Engineer: The target is a (2Fe-2S) ferredoxin domain-containing protein from Actinomycetes: MTPVPIRYGARPCSLVVCRGCCCGDARKNPGTDHAGQLARLREAAAASGGRLAVRTSDCLGPCAQANIVVVQPSTEGRRRGGRAAWVAFTLDDEALDDILAWTAAGGPGIAPPPATLALQMIDPPKN

The starting binder is a nanobody, numbered sequentially rather than by an antibody scheme: QVQLVESGGGLVQPGRSLRLSCAASGYTLSDHTTAWYRQAPGKQRELVASILRSGITLYADSVKGRFTISRDNGKNTVYLQMNSLKPEDTAVYYCNVRRDHYWGQGTQVTVSS

The predicted pose of the binder on its target:
């Protein structure tokens, strides 16, 4: 008998991918494969065994900082003091590589943010 | 074989300018994010400026408005123009390509009166 753990109150590390306004907009950022980026993130979540969740949200922040991905801590990450990280300018695959590596290492609160993302990490919008 | 060579450092007085260069071989800088880091004595290496593949430039708050990162794709070289230098900018400066662990020897910048 294999006990199936109840995920009551426990959440995985998750990505909220901005797709709206200027995020994912080929007119604003034509050099980025926006659909391919989202598909890659969803594929990583599907392959994670429930350790990574991905969803989209409309219009997460100002157009000047598109594209935005919010990296949310798991329940355990949050318990250890991890907070959501807002990553701007996710316009190339290297940023996705860093985000996915971070989530695979456990995400905010469990693993340090990649140093390479430091200047792309922004404060949440105040509105 | 990837090689990154930093140059352009020196001893300058506060308020003066220096321009650092990061020349790459075995690697195409325009395909990746390139960044300048610095490490002062007794401190951890910190990210100072980045230029993304898209050409977007990003800066640490401590250098914003004073430093400018740029890329010359024809020369496969990234630059850091450092204006209005302060003593707290004293450090060894390194360039690095994102996702790779290749580091050069760095170039020393010393700002002292």

Where does it sit?

Analyst: On a partly acidic, partly hydrophobic surface. The binder's His32 and Thr33 in CDR1 hydrogen-bond to target Glu94, while its Arg98 and Arg99 in CDR3 pair with the target's helical Asp98 and Asp97. Its framework Leu47, with Ile56 and Leu58 in CDR2, covers target Phe89, Leu119 and Gln120. All structures and binding changes here are computed predictions, not measurements.

Engineer: In CDR2, Ser50 grazes target Leu119 and Ile56 rests on target Phe89. Do S50Y and I56L compromise recognition?

Analyst: Yes, predicted recognition is compromised, so the start remains the parent sequence. Tyr50 hydrogen-bonds to the target's Thr116 backbone and meets its Leu119 and Gln120, while Leu56 keeps the Phe89 contact. These contacts don't explain the decline.

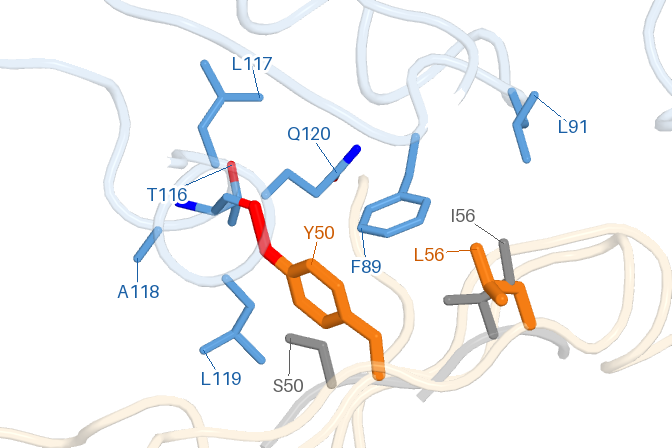
S50Y and I56L near target Phe89, Thr116 and Leu119, with old side chains gray, new ones orange and target residues blue. Throughout, dashed lines are the polar contacts of just the one model drawn; the discussion ignores those that don't recur across predictions.

Engineer: Does I56V, shortening that same side chain against target Phe89, bind less well than the parent sequence?

Analyst: No, about as well in the prediction, and it isn't kept. Val56 still reaches Phe89, and binder Leu47 gains contact with target Thr116. Isoleucine's extra carbon seems dispensable.

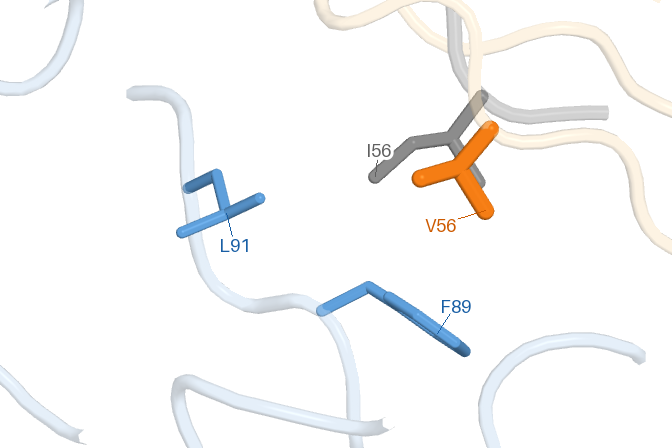
I56V beside target Phe89 and Leu91.

Engineer: Thr34 in CDR1 has no steady contact, while Arg99 lies against target Glu94 and salt-bridges Asp97. Would you expect T34N with R99S to help engagement?

Analyst: Yes, it should help, and this variant becomes the parent sequence. Neither new residue steadily touches the target. Binder Thr33 loses a hydrogen bond to target Glu94, but Arg53 in CDR2 gains a salt bridge and backbone hydrogen bond to target Asp92. That may explain the gain, though neither replacement is isolated.

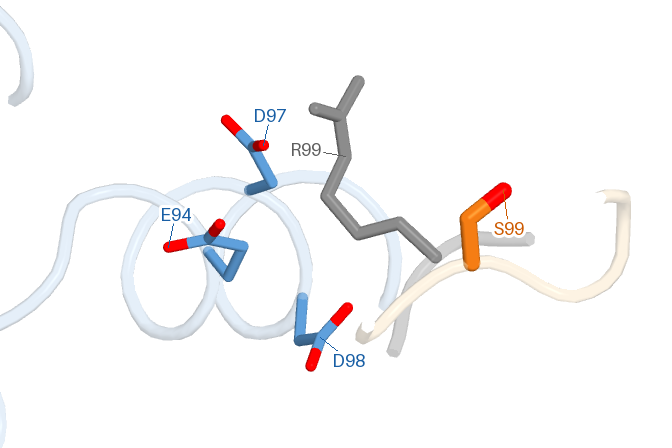
R99S near target Glu94, Asp97 and Asp98.

Engineer: Binder Thr33 now hydrogen-bonds to target Asp92, while Ile56 and Leu58 cover the hydrophobic patch. Where does a T33D, I56L, L58N variant stand?

Analyst: Far behind the parent sequence in predicted binding, with no reliable placement. Aspartate may repel the acidic surface, and polar asparagine may suit target Phe89 and Leu119 poorly.

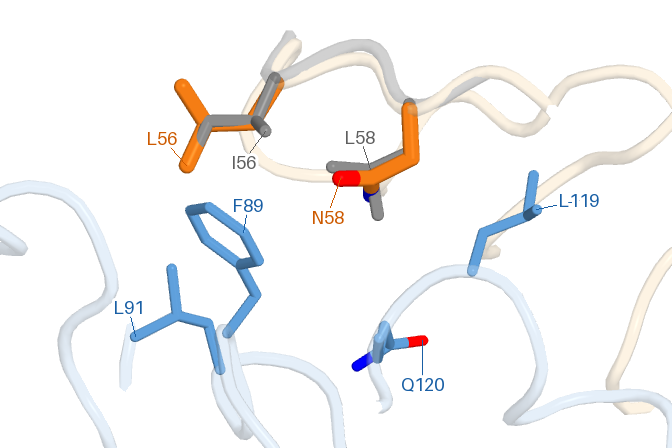
L58N and I56L, overlaid on the earlier pose, near target Phe89, Leu119 and Gln120.

Engineer: Leu58 touches target Phe89, Leu119 and Gln120. Binder Arg98 touches target Glu94 and Thr116 and pairs with Asp98. How do L58W and R98K look for binding?

Analyst: Very poor; predicted binding deteriorates sharply, and no dependable complex emerges. Lysine preserves the charge, so tryptophan's bulk is a plausible cause, but their effects can't be separated.

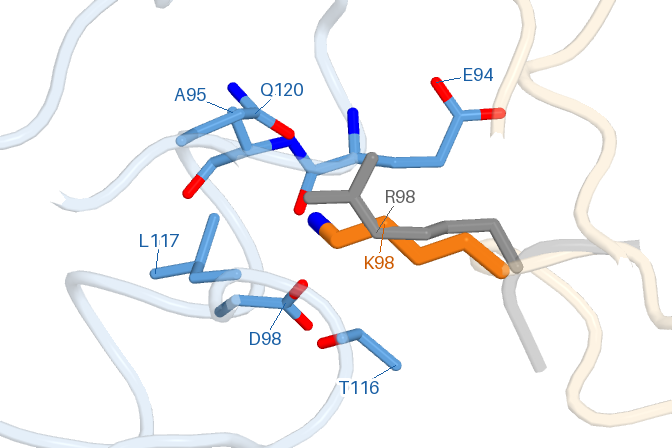
R98K, overlaid on the earlier pose, near target Glu94, Asp98 and Thr116.

Engineer: Ser50 still only brushes target Leu119. If we swap in S50Y alone, does the binder hold on differently?

Analyst: Yes, its predicted hold weakens, so serine stays. Tyr50 leans on target Thr116, but accommodating the ring in this parent sequence may cost more than the contact returns.

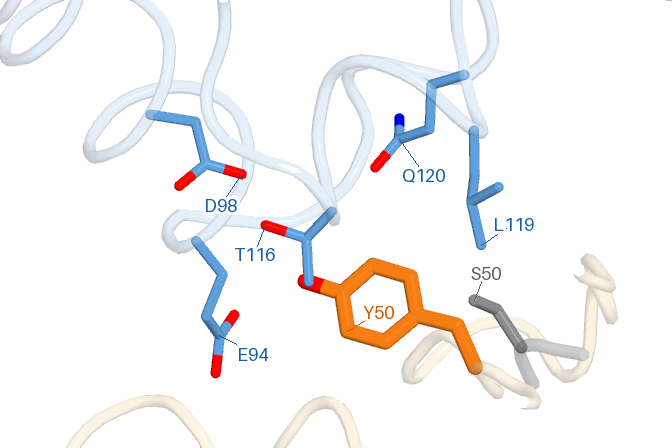
S50Y near target Thr116, Leu119 and Gln120.

Engineer: Binder Thr33 and Arg53 bond to target Asp92, Arg53 also reaches the target's Gly31 backbone, and Leu58 covers the hydrophobic patch. Do T33N, R53G and L58T compromise recognition?

Analyst: Yes, severely in the prediction, leaving the binder's position uncertain. Removing a salt bridge while shrinking a hydrophobic side chain probably weakens both parts of the interface.

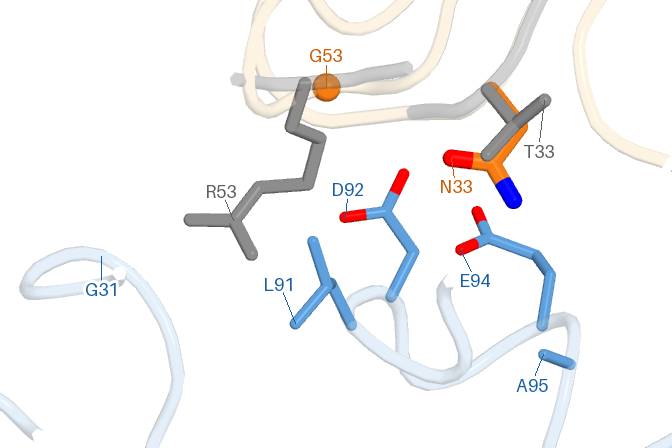
T33N and R53G, overlaid on the earlier pose, near target Gly31, Asp92 and Glu94.

Engineer: In CDR2, Leu52 skims target Phe89 and Asp92, and Ser54 skims target Leu91. Does the L52K, S54G variant bind less well?

Analyst: Yes, it is predicted to bind far less well, without a convincing fit. Such light contacts explain little, though a charge beside Phe89 or a glycine-loosened loop could be responsible.

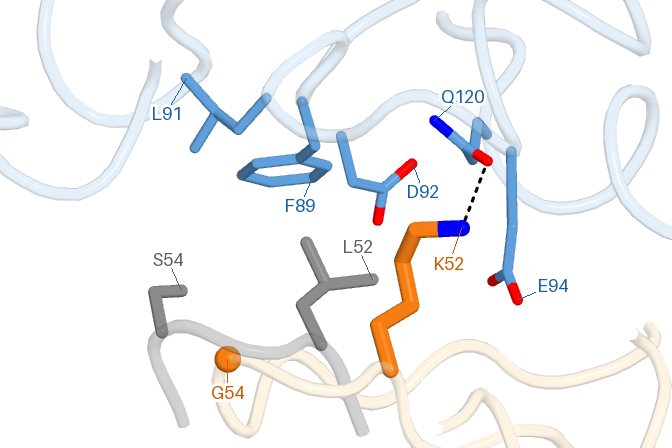
L52K and S54G near target Phe89, Leu91 and Asp92.

Engineer: Binder Arg98 salt-bridges target Asp98 and lies along its Glu94 and Thr116. Would you expect R98N to help engagement?

Analyst: Yes, it should help, and it joins the parent sequence. Asn98 merely grazes target Glu94, so its contacts don't explain the gain. Perhaps a shorter side chain lets CDR3 settle better; in this variant, binder Ser99 hydrogen-bonds to target Asp98.

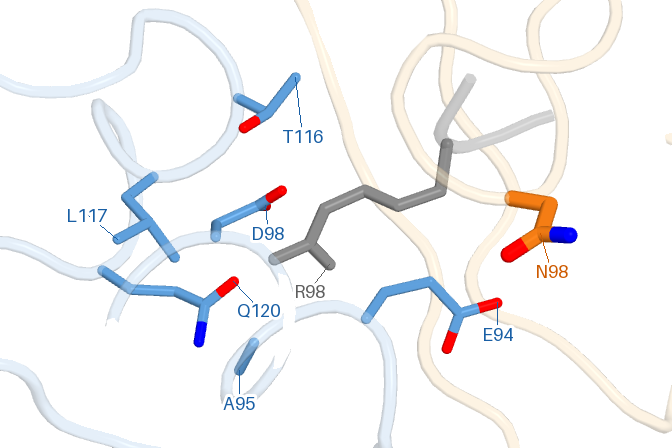
R98N near target Glu94, Asp98 and Thr116.

Engineer: Ser99 has that bond, Ser50 brushes target Leu119, and Asp31 in CDR1 has no steady partner. Where does a D31R, S50Y, S99K variant stand?

Analyst: Ahead in predicted binding, and all three replacements carry forward. Lys99 lies against target Glu94 and salt-bridges Asp98, Tyr50 meets target Thr116, and Arg31 makes no lasting contact. Binder Thr33 trades its hydrogen bond to target Asp92 for one to Glu94, and binder Leu47 reaches target Ala115.

Added positive charge plausibly suits this acidic site, but no replacement earns individual credit. Tyr50, unfavorable earlier, may fit now that binder Arg98 is gone, or may simply be outweighed.

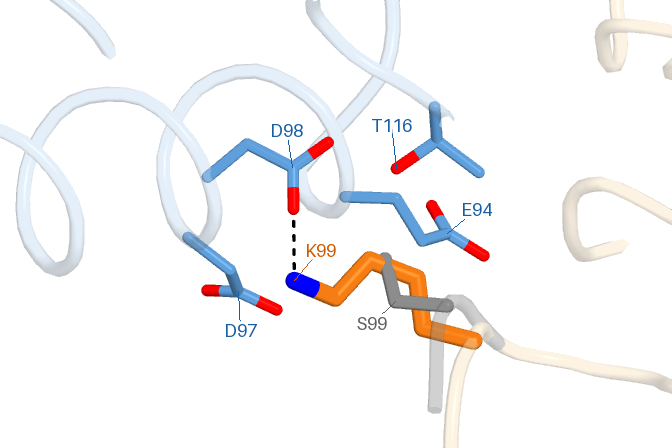
S99K near target Glu94, Asp97 and Asp98.

Engineer: Binder Ser54 makes only glancing contact with target Leu91. How does S54D look for binding?

Analyst: Very poor; modelled binding falls steeply, with no trustworthy arrangement. The likely reason is a negative charge next to binder Arg53 and its acidic partner, target Asp92.

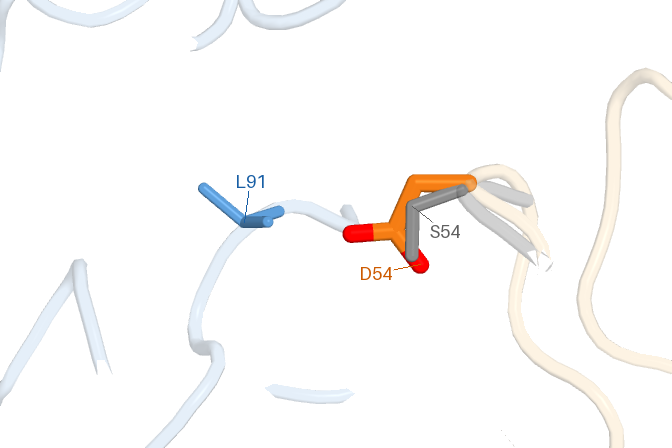
S54D, overlaid on the earlier pose, beside target Leu91.

Engineer: Arg53 holds target Asp92 and the backbone of Gly31 and Leu91, while Lys99 pairs with target Asp98. With R53S and K99L, does the binder hold on differently?

Analyst: Yes, its predicted hold is much weaker, and it shifts. Ser53 hydrogen-bonds to target Asp92 and Leu99 touches target Glu94 and Thr116, but both salt bridges vanish, as do binder Thr33's hydrogen bonds to Glu94. Neutral contacts seem a poor substitute for these charge pairs.

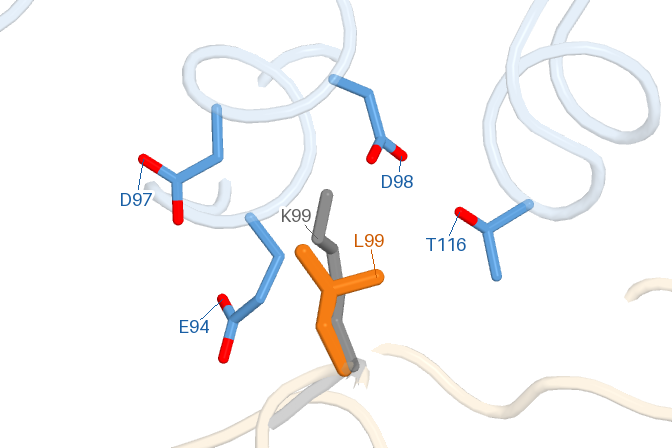
K99L near target Glu94, Asp98 and Thr116.

Engineer: Binder His32 and Thr33 both hydrogen-bond to target Glu94, and Thr33 also touches target Asp92. Do H32K and T33H compromise recognition?

Analyst: Yes, predicted recognition suffers greatly. Lys32 gains a salt bridge to Glu94, but His33 only rests against it, and binder Lys99 loses its packing against target Asp98. The new charge pair apparently cannot replace the hydrogen bonds.

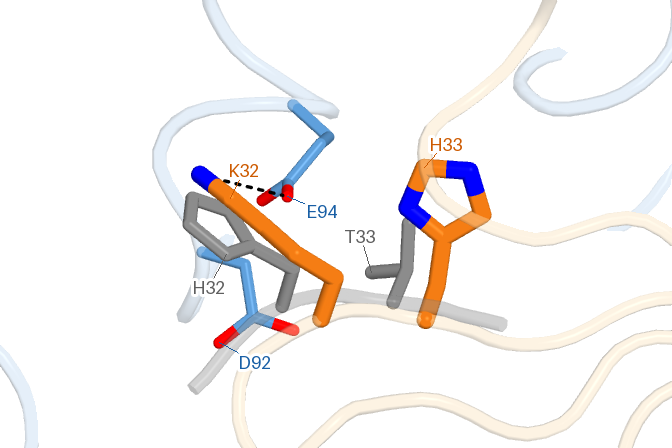
H32K and T33H near target Asp92 and Glu94.

Engineer: Leu52 now sits against target Phe89, Tyr59 in CDR2 grazes target Leu119, and Lys99 engages target Glu94 and Asp98. Does the L52I, Y59F, K99Y variant bind less well?

Analyst: Yes, far less well by prediction, and its placement is unresolved. Losing lysine's charge is the obvious suspect, although the two conservative replacements could contribute.

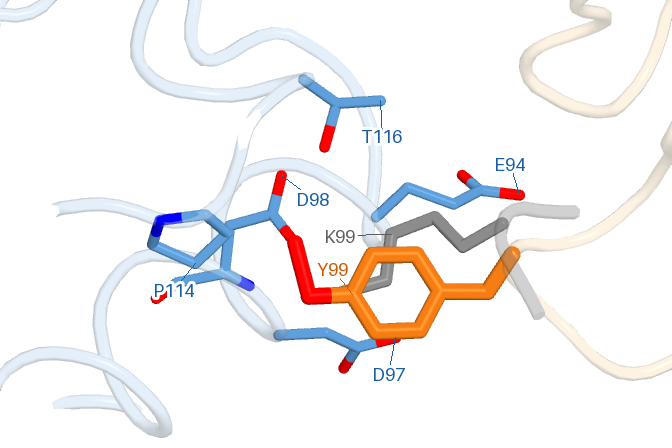
K99Y near target Glu94, Asp98 and Thr116.

Engineer: Would you expect R53E to help engagement, where the binder's arginine meets target Gly31, Leu91 and Asp92?

Analyst: No, it should greatly hinder engagement, and no credible complex forms. Glutamate's side chain cannot donate arginine's hydrogen bonds and probably repels Asp92. This single replacement ties the loss to position 53.

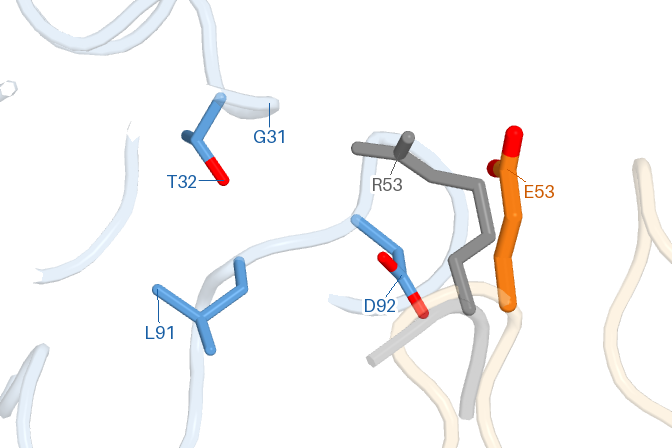
R53E near target Gly31, Leu91 and Asp92.

Engineer: Tyr50 contacts target Thr116, and Ile56 contacts target Phe89. Where does a Y50Q, I56M variant stand?

Analyst: Far behind the parent sequence in computed binding. Gln50 touches target Leu119 instead, and Met56 retains Phe89. Binder Leu52 loses its packing against Phe89, as does Thr33 against target Asp92 and Glu94. The more flexible side chains may support the surrounding interface less well.

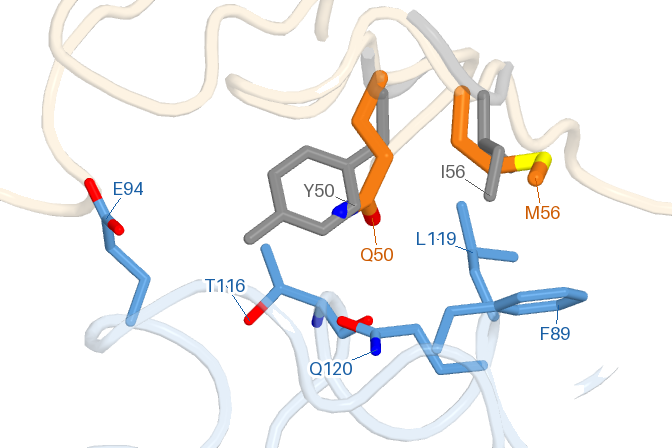
Y50Q and I56M near target Phe89, Thr116 and Leu119.

Engineer: Arg53 grips target Asp92 and nearby backbone, while Leu58 rests on target Leu119 and Gln120. How do R53K and L58V look for binding?

Analyst: Very poor; predicted binding drops heavily, with no well-defined docking. Charge and hydrophobicity are preserved, which suggests that arginine's branched hydrogen-bonding group, leucine's reach, or both matter.

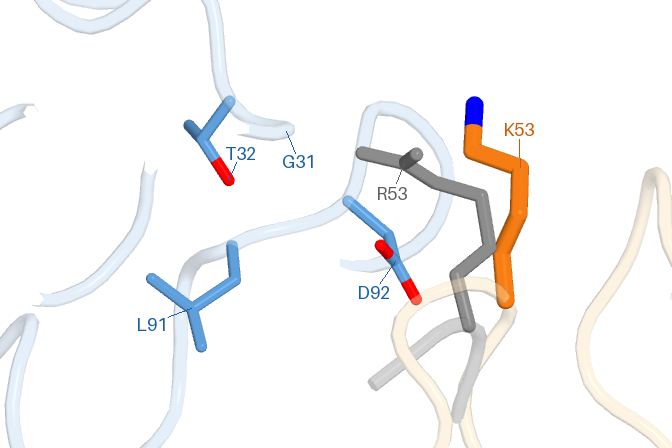
R53K near target Gly31, Leu91 and Asp92.

Engineer: Tyr50 leans on target Thr116, and Ser54 brushes target Leu91. With Y50S and S54D, does the binder hold on differently?

Analyst: Yes, it is expected to lose much of its hold. Ser50 only skims target Leu119, and Asp54 skims target Asn29 and Leu91. Binder Thr33 and Leu47 lose packing, though Thr33 regains its hydrogen bond to target Asp92. S54D is very unfavorable alone, so this says little about tyrosine's value.

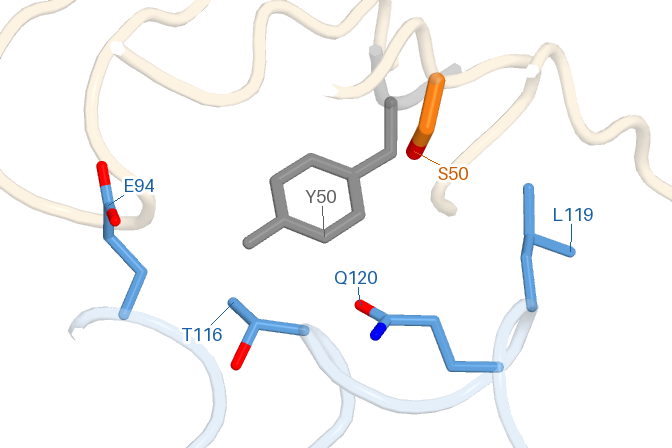
Y50S near target Thr116, Leu119 and Gln120.

Engineer: Which design comes out best overall?

Analyst: The one carrying D31R, T34N, S50Y, R98N and R99K relative to the start. Its predicted binding is far better, and its interface is confidently modelled: QVQLVESGGGLVQPGRSLRLSCAASGYTLSRHTNAWYRQAPGKQRELVAYILRSGITLYADSVKGRFTISRDNGKNTVYLQMNSLKPEDTAVYYCNVNKDHYWGQGTQVTVSS

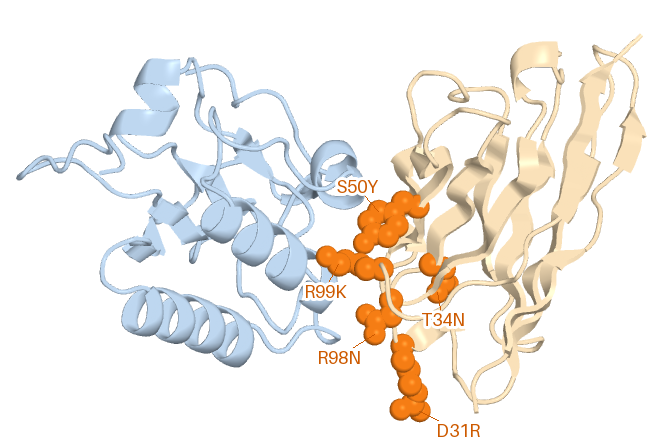
The whole final complex, with the target pale blue, the binder pale orange and side chains that differ from the start as orange spheres.

Engineer: What does this target want from a binder?

Analyst: The predictions favor well-placed positive charges and hydrogen-bond donors facing its acidic residues: binder Arg53 at target Asp92 and the nearby backbone, Lys99 at target Asp98, and His32 with compact Thr33 at target Glu94. Not every salt bridge helps, since binder position 98 does better with asparagine than arginine.

They also favor medium-sized hydrophobic side chains, with binder Leu52 and Ile56 over target Phe89, and Leu47 and Leu58 around target Leu119. Valine at 56 is tolerated in the starting design, while Tyr50's own contribution remains uncertain.

The clearest thing to avoid is an acidic residue at binder position 53 or 54. Variants replacing Thr33, Leu52, Leu58 or Lys99 also fare badly in the predictions, though always alongside other replacements.